The target is a Kazal-like domain-containing protein from Alphaproteobacteria.

Target sequence: MLKGLAGAAVLLLAACSSNGAGDADRVGIPTGETGGMCAGVAGVRCNNDFDYCAMPDGECRGIADAAGTCAKKPEACTRDYRPVCGCDGRTYSNACTAKAAGTSVAAEGPCGS

Starting antibody Fv, with the heavy chain (HC) and light chain (LC) each numbered sequentially: VH: QVQLQESGPGLVKPSETLSLTCTVSGFSVSKASWHWVRQAPGKGLEWLGVIEPSGKTDYNTPFTSRLTISVDTSKNQFSLKLSSVTAADTAVYYCARTRGGLIAHWGQGTLVTVSS VL: EIVLTQSPDFQSVTPKEKVTITCRASQSVYTSLHWYQQKPDQSPKLLIKHADTLESGIPSRFSGSGSGTDFTLTINSLEAEDAATYYCQQNFSPLLTFGQGTKLEIK

A model of the two together, with the target as the first chain:
């Protein structure tokens, strides 16, 4: 009869659940497909005409090889007037109309202001 | 595949209300902005107004007191009412859908004549 | 209100010629200027969006250019089927406006 040694520190780690579906859905999606990477070093364009290369506001401006994610262009926009400069160097009446035209937002306000 | 069809009376008497309906097929009326545009015989295009998914409307300045655009989601339709019409309101009336911030899909148009 | 003034109002043209139509805005619309074609007894059709971008399915003989207040629609080699009225339209303002139209006829 002998009775065992106990010695087990069970490491329990609380894992925080993550969140947004968009980021998790990009893993494994081919470059250029909806939800896949675009722009970046290779300058990838989105394959679907109804997509645009979505980037966080301002990211296309400061980094020559900034990457984005192909996302559907908005179908409808509010008509509020808050002009933005698009990543394509063009001024749009608001952020939604820039994205509907196929570009992300480089800056608030008209280009060159 | 998206289809828009205008319907309503072809003849309206002066001082009465012109009422048109646009029936939308192949797309939910709640998911886009919807326009009315008219064209008097032999004349150019005149934008009348728009209704957005939120229900917000914008009307061209000459029509702000006479024009109402509304949506009926249960019938997948949107409509135009133009009150106090005169002969100057005789036109082909088009309903249209915004796509990408642009008027891109047009109905076939319906002629409305204002005459006693 | 942003007024769009087209030139010319009317042009009689020969097939295969180059045709230029202009649109001037009363104040800057940046590149929020679009072109529509309307053939007789038909609904308008979007040709050019955002000043210079062809709508899907539009022949490459059509092109657009300009920004700010001055815009041009070009038909590089006119075809008989291009006989129509052409309208510029701006949506930079919440109050959308059309130009008065330019009618092209075949000689």
């Amino acid at each position: 009869m002998l009775k065992g040694l106990a010695g087990a520190a069970v490491l329990l780690l609380a894992a925080c659940s993550s969140n947004g579906a968009g980021d998790a859905d990009r893993v494994g999606i081919p470059t250029g497909e909806t939800g896949g990477m675009c722009a970046g070093v290779a300058g990838v364009r989105c394959n679907n005409d109804f997509d645009y290369c979505a980037m966080p506001d301002g990211e296309c401006r400061g980094i020559a090889d900034a990457a984005g994610t192909c996302a559907k262009k908005p179908e409808a926009c509010t008509r509020d007037y808050r002009p933005v400069c698009g990543c394509d160097g063009r001024t749009y009446s608001n952020a939604c109309t820039a994205k509907a035209a196929g570009t992300s937002v480089a800056a608030e306000g008209p280009c060159g202001s | 595949q998206v289809q828009l069809q205008e319907s309503g009376p072809g003849l309206v008497k002066p001082s009465e209300t012109l009422s048109l309906t646009c029936t939308v097929s192949g797309f939910s009326v709640s998911k886009a902005s919807w326009h009315w545009v008219r064209q008097a015989p032999g004349k150019g295009l005149e934008w009348l107004g728009v209704i957005e998914p939120s229900g917000k409307t914008d009307y061209n300045t000459p029509f702000t007191s006479r024009l109402t655009i509304s949506v009926d989601t249960s019938k997948n339709q949107f409509s135009l009412k133009l009150s106090s019409v005169t002969a100057a309101d005789t036109a082909v009336y088009y309903c249209a859908r915004t796509r990408g911030g642009l008027i891109a899909h047009w109905g076939q148009g319906t002629l409305v004549t204002v005459s006693s | 209100e942003i007024v769009l003034t087209q030139s010319p109002d009317f042009q009689s043209v020969t097939p295969k010629e180059k045709v230029t139509i202009t649109c001037r805005a009363s104040q800057s619309v940046y590149t929020s200027l679009h072109w529509y074609q309307q053939k007789p007894d038909q609904s308008p059709k979007l040709l050019i969006k955002h000043a210079d971008t062809l709508e899907s399915g539009i022949p490459s003989r059509f092109s657009g250019s300009g920004s700010g207040t001055d815009f041009t629609l070009t038909i590089n080699s006119l075809e008989a089927e291009d006989a129509a009225t052409y309208y510029c339209q701006q949506n930079f303002s919440p109050l959308l406006t059309f130009g008065q139209g330019t009618k092209l006829e075949i000689k």

All structures and binding outcomes here come from computation, not from experiment.

Step 1. Is it true that HC E52L would leave predicted binding to the target unaffected?

Result: No, predicted binding drops sharply. HC E52, in CDR-H2, rests against target R79 in the starting design. Leucine offers only hydrocarbon, and the variant cannot be placed reliably on the target. The glutamate's negative charge may matter beside that arginine, even without a modelled salt bridge. The starting design remains the baseline, the best design so far and the one each edit is made on.

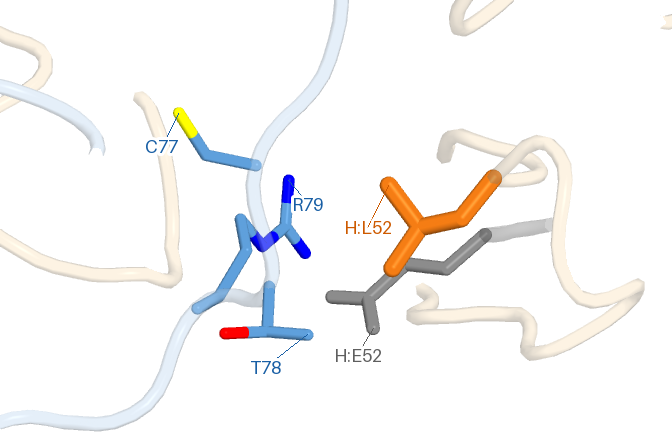
HC E52L beside target C77, T78 and R79, with the old side chain in gray, the new one in orange and target residues in blue. Here and below, any dashes link polar atoms that lie close in one sampled model; the text follows the consensus of the predictions, so the two can differ.

Step 2. In terms of predicted binding, is HC D58Y an improvement or a regression over the baseline?

Result: A large regression. HC D58, also in CDR-H2, forms a salt bridge with target R79. A bulky, neutral tyrosine cannot supply that charge pairing, which probably explains why no dependable model of the complex emerges. The aspartate stays.

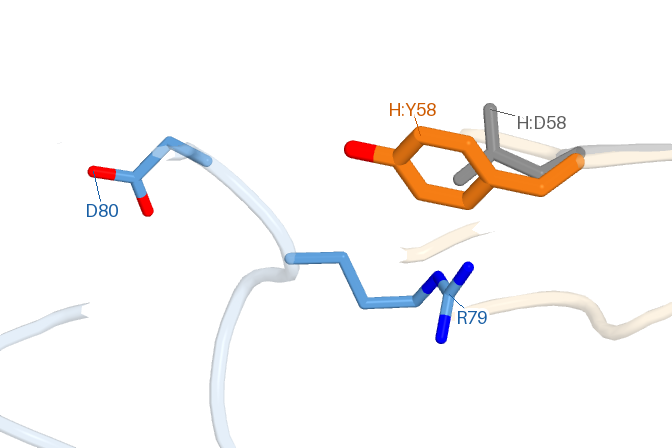
HC D58Y near target R79 and D80, with the variant laid onto the earlier design's pose.

Step 3. Is HC E52F predicted to make this binder stickier to the target?

Result: No, far less sticky in the prediction. Phenylalanine puts a rigid, nonpolar ring where the glutamate meets target R79, and the binding arrangement becomes uncertain. Aromatic rings can stack against arginine, but here a ring seems a poor substitute for an acid. The edit is dropped.

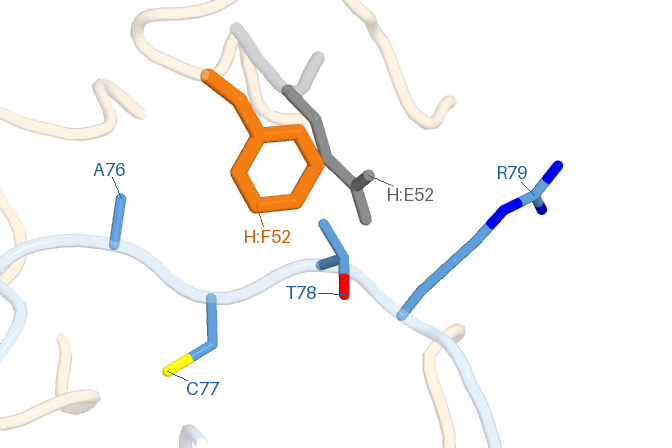
HC E52F with target A76, C77, T78 and R79.

Step 4. Does LC Y30L reduce computed binding to the target?

Result: Yes, it reduces it greatly. LC Y30, in CDR-L1, lies against target T91 and P110, whereas the leucine variant has no trustworthy placement. Leucine is hydrophobic but shorter, and it lacks both the hydroxyl and the flat face that often suits a proline, so hydrophobicity alone appears insufficient. The baseline keeps its tyrosine.

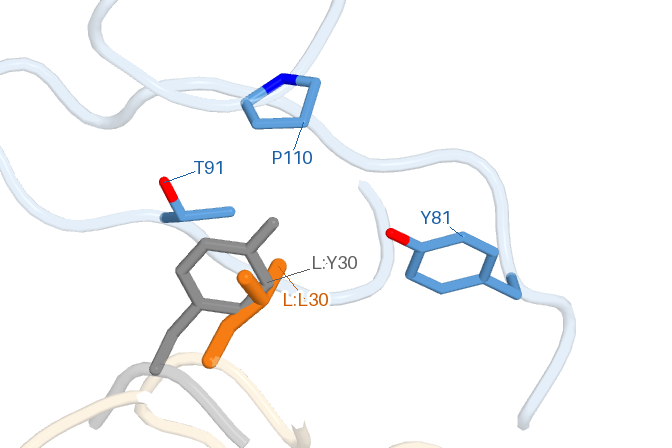
LC Y30L with target Y81, T91 and P110.

Step 5. Is LC T31N expected to increase the affinity of the binder for the target?

Result: No; a decrease is expected. LC T31, in CDR-L1, sits against target R90. Asparagine trades its compact, branched side chain for a neutral amide. That may disturb the fit, but the modelled complex is too uncertain to show how. Threonine is retained.

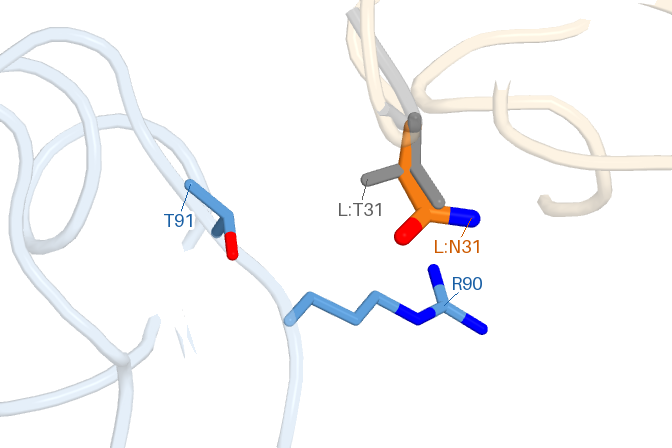
LC T31N beside target R90 and T91.

Step 6. Can I order HC E52M without expecting to lose binding?

Result: No, binding is predicted to fall steeply. Methionine is flexible and roughly as long as glutamate, yet it yields no reliable complex in which to follow the contact with target R79. With leucine and phenylalanine faring as badly, the likely common cause is the loss of a polar, negatively charged group. The baseline is unchanged.

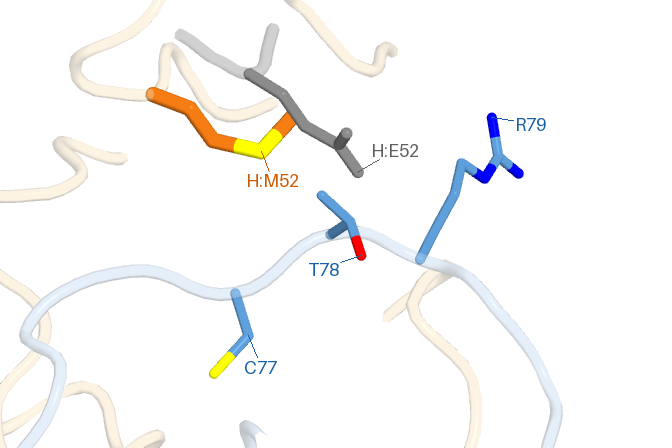
HC E52M near target C77, T78 and R79.

Step 7. Is it true that LC Y30N would leave modelled binding unaffected?

Result: No, modelled binding is much weaker. Asparagine can form hydrogen bonds, as tyrosine can, but it is probably too small to cover target T91 and P110 as the ring does. Its own contacts cannot be read with confidence, and the edit is set aside.

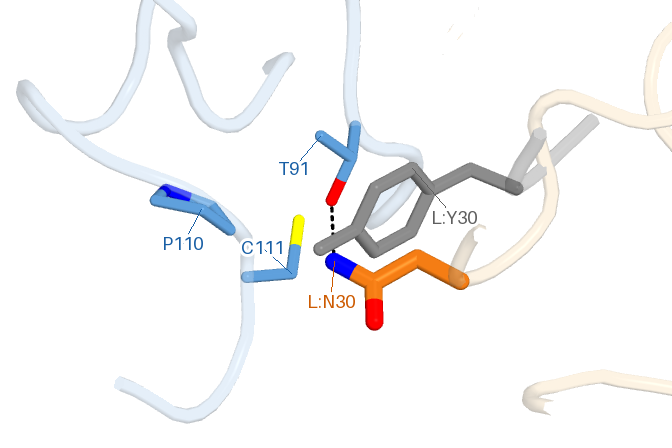
LC Y30N with target T91, P110 and C111.

Step 8. For predicted binding, is LC Y30D an improvement or a regression over the baseline?

Result: A severe regression. A short acid replaces the ring that contacts target T91 and P110, and the prediction settles on no clear arrangement. Nonpolar, polar and charged replacements all do poorly, which suggests that this site depends on tyrosine's size and shape. LC Y30 stays.

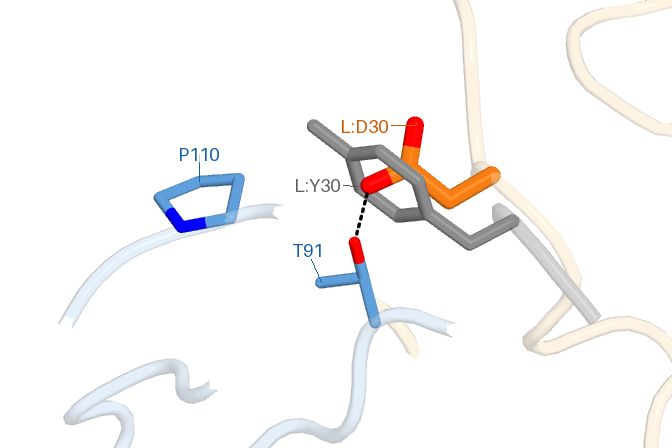
LC Y30D beside target T91 and P110.

Step 9. Does LC F92Y make the modelled binder stickier to the target?

Result: No, it is predicted to be much less sticky. LC F92, in CDR-L3, nestles against target Y81, Y92 and S93. Tyrosine adds only a hydroxyl, yet the complex can no longer be modelled convincingly. There may be no room or hydrogen-bond partner for a polar group at the ring's tip. Phenylalanine is kept.

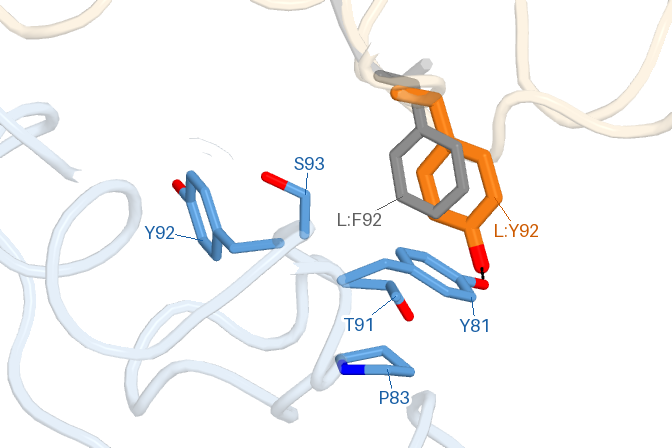
LC F92Y among target Y81, P83, T91, Y92 and S93.

Step 10. Does LC T31D reduce predicted binding to the target?

Result: No, predicted binding holds. Aspartate leans on target R90 as threonine does, with no salt bridge appearing. Since the similarly shaped asparagine does worse, a negative charge near the arginine may make up for losing threonine's shape. With no clear gain, the baseline keeps LC T31.

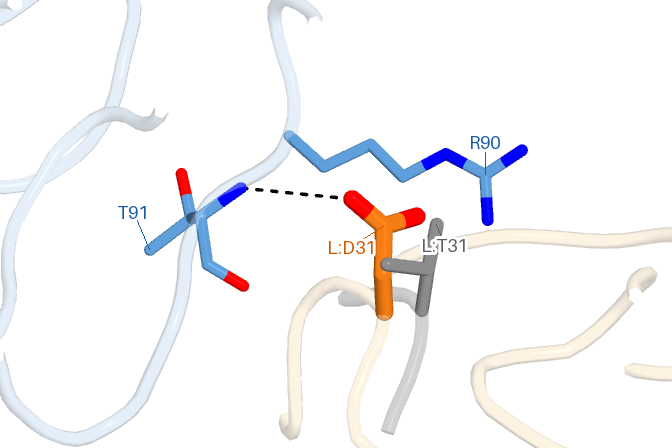
LC T31D next to target R90 and T91.

Step 11. Is HC S33M expected to increase affinity for the target?

Result: No; essentially no change is expected. HC S33, in CDR-H1, only grazes target A76 and C77. The longer methionine makes fuller contact with both and reaches target R79. The contacts do not explain why this extra packing brings no benefit, and the edit is not carried forward.

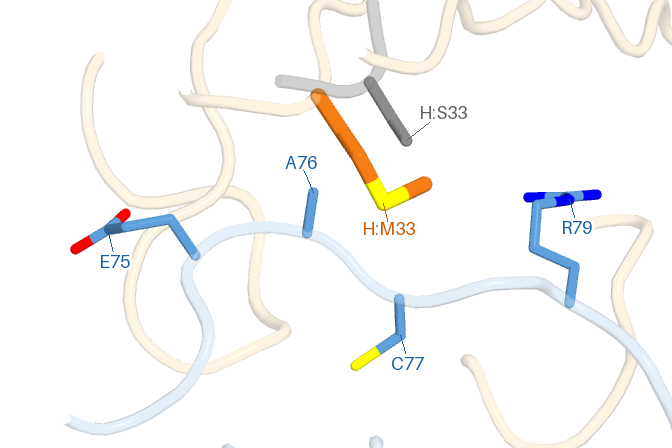
HC S33M with target E75, A76, C77 and R79.

Step 12. Going by the prediction, can I order HC G100H without worrying about losing binding?

Result: Yes, binding is expected to improve greatly. HC G100, in CDR-H3, has no side chain and only skims target P74, E75 and A100. Histidine reaches target F50 and K73 and lies against both. Its ring suits an aromatic neighbour and the hydrocarbon stem of a lysine, so the gain plausibly comes from filling unused space with a compatible group. HC G100H joins the baseline.

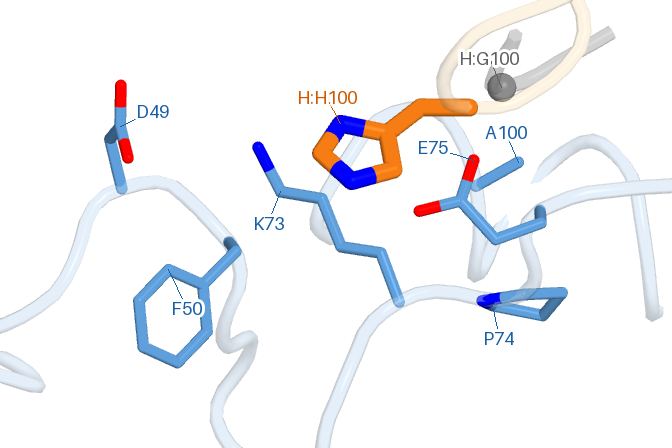
HC G100H among target D49, F50, K73, P74, E75 and A100.

Step 13. Is it true that LC L96D would leave computed binding unaffected?

Result: No, computed binding rises. LC L96, in CDR-L3, makes only marginal contact with target R79, while aspartate forms a salt bridge with it. The packing around that arginine also shifts, with HC V50 gaining a contact and LC P94 losing one. The new charge pair is the likely benefit, in keeping with the cost of removing acids at HC 52 and HC 58. The baseline now carries HC G100H and LC L96D.

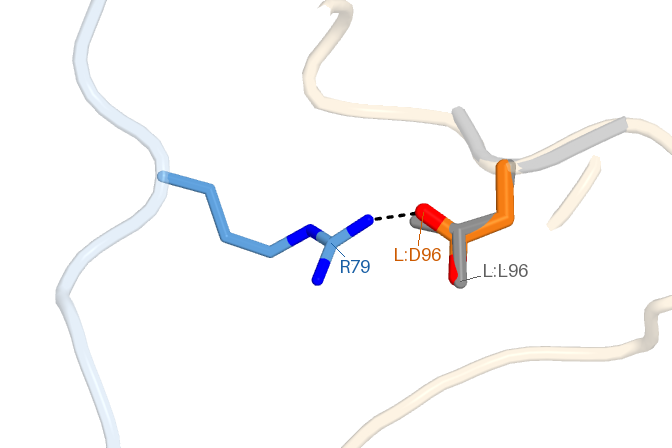
LC L96D beside target R79.

Step 14. In terms of modelled binding, is LC F92L an improvement or a regression over the baseline?

Result: Neither; it performs on par. Leucine keeps the contacts with target Y81 and S93 but loses target Y92. Elsewhere, LC Y30 picks up target P110, and LC S93 meets target Y81 and hydrogen-bonds to the backbone of target R79, perhaps offsetting the loss. Taken with the tyrosine result on an earlier baseline, this suggests that a nonpolar tip matters more here than a ring. LC F92 remains.

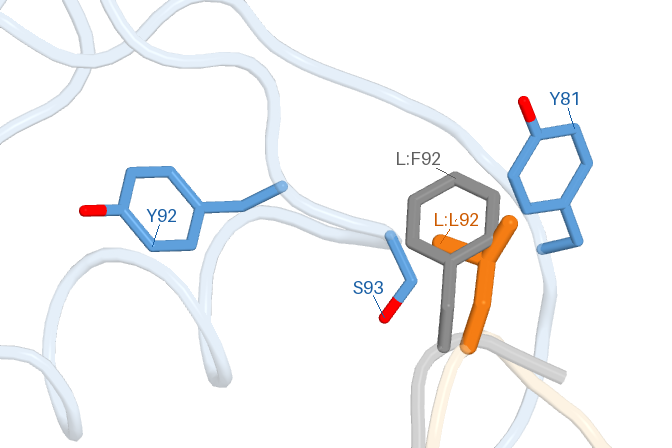
LC F92L with target Y81, Y92 and S93.

Step 15. Is HC H100R predicted to make this binder stickier?

Result: No, it is modelled as less sticky. Like histidine, arginine contacts target F50 and K73 and makes a backbone hydrogen bond to target E75. It adds packing and a salt bridge with target D49, but also brings its positive charge close to that of target K73. Repulsion may outweigh the new bridge, a cost that the mostly neutral histidine would avoid. HC H100 stays.

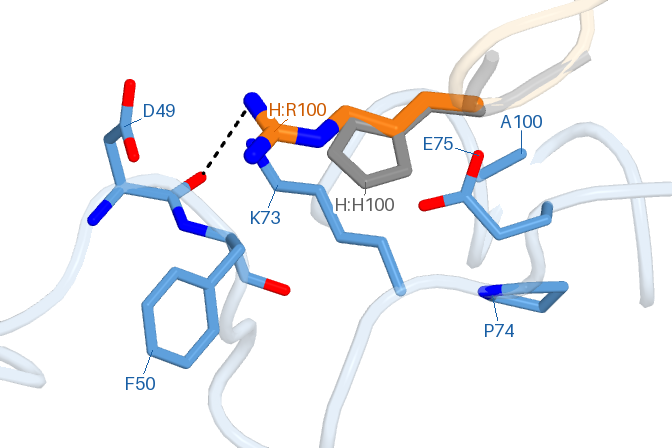
HC H100R among target D49, F50, K73, P74, E75 and A100.

Step 16. Does HC G101N reduce predicted binding to the target?

Result: No, it increases it. HC G101, in CDR-H3, shares a backbone-to-backbone hydrogen bond with target E75. Asparagine preserves that bond, while its side chain settles against target C77 and hydrogen-bonds to that residue's backbone. An amide is a natural partner for exposed backbone, which probably accounts for the gain. HC G101N is added to the baseline.

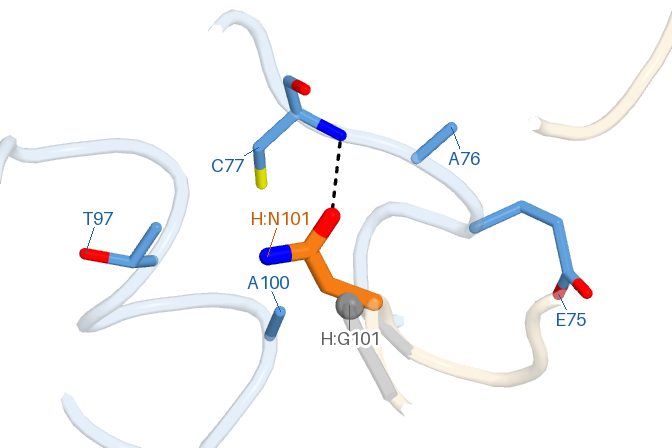
HC G101N with target E75, A76, C77, T97 and A100.

Step 17. Is HC R97K expected to increase the binder's affinity?

Result: No; little change is expected. Either side chain at this CDR-H3 position forms a salt bridge with target E75, and in the lysine variant HC R99 gains a backbone hydrogen bond to the same glutamate. The positive charge seems to matter more than which group carries it. The baseline retains HC R97.

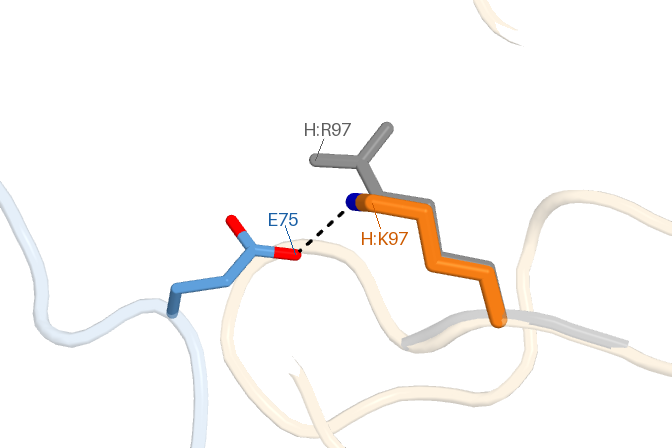
HC R97K beside target E75.

Step 18. Can I order HC T98S without expecting a loss of binding?

Result: Yes, binding is predicted to hold steady. HC T98, in CDR-H3, hydrogen-bonds to the backbone of target E75, and serine does the same. Both carry a hydroxyl, so threonine's extra methyl group appears to contribute little. The edit is not adopted.

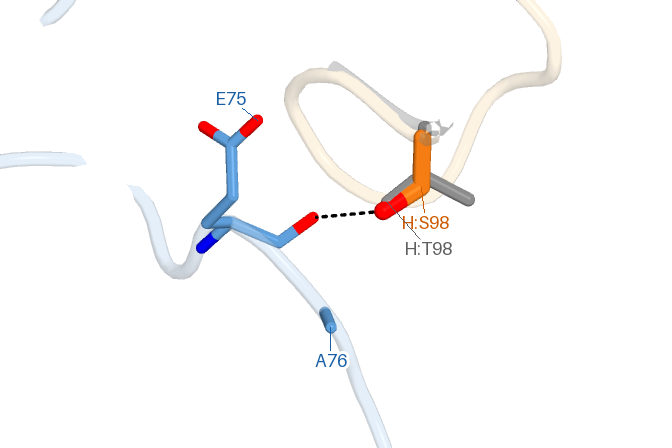
HC T98S near target E75 and A76.

Which design comes out best overall?

It is the one carrying HC G100H, HC G101N and LC L96D. It is predicted to bind far better than the starting design, and its interface is modelled with confidence.

Final sequence: VH: QVQLQESGPGLVKPSETLSLTCTVSGFSVSKASWHWVRQAPGKGLEWLGVIEPSGKTDYNTPFTSRLTISVDTSKNQFSLKLSSVTAADTAVYYCARTRHNLIAHWGQGTLVTVSS VL: EIVLTQSPDFQSVTPKEKVTITCRASQSVYTSLHWYQQKPDQSPKLLIKHADTLESGIPSRFSGSGSGTDFTLTINSLEAEDAATYYCQQNFSPLDTFGQGTKLEIK

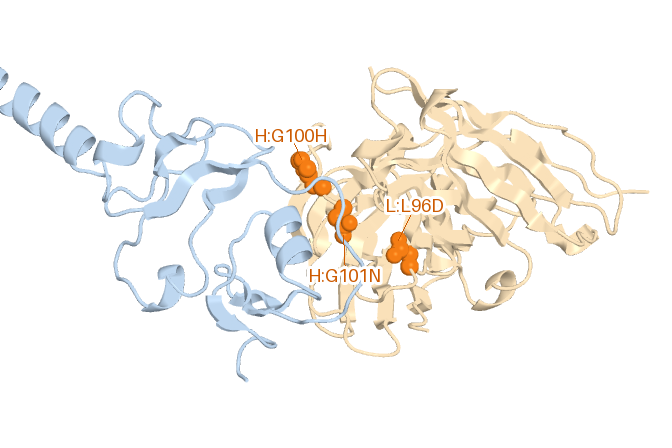
The whole final complex, with the target in pale blue, the binder in pale orange and the side chains that differ from the start as orange spheres.

What does this target want from a binder?

The predictions favor acidic side chains around target R79. LC D96 supplies the salt bridge in the final model, alongside packing from HC V50 and a backbone hydrogen bond from LC P94. HC E52 and HC D58 are not among the final model's main contacts, but the hydrophobic or aromatic replacements tried in the starting design are all very costly.

Along target K73 to C77, they favor a positive charge at HC 97 and a small hydroxyl side chain at HC 98, both facing target E75. Histidine at HC 100 covers target F50 and K73, and asparagine at HC 101 engages the backbone of target C77.

Around target R90 to S93, they favor tyrosine at LC 30, threonine or aspartate at LC 31, and phenylalanine or leucine at LC 92. LC H50 and LC D52 also engage target R90, and elsewhere HC P53 rests on target A76, though no step tests these positions.

Besides removing the CDR-H2 acids, the changes to avoid on this computed evidence are smaller, nonaromatic residues at LC 30, asparagine at LC 31, tyrosine at LC 92, and arginine at HC 100, where it sits close to target K73.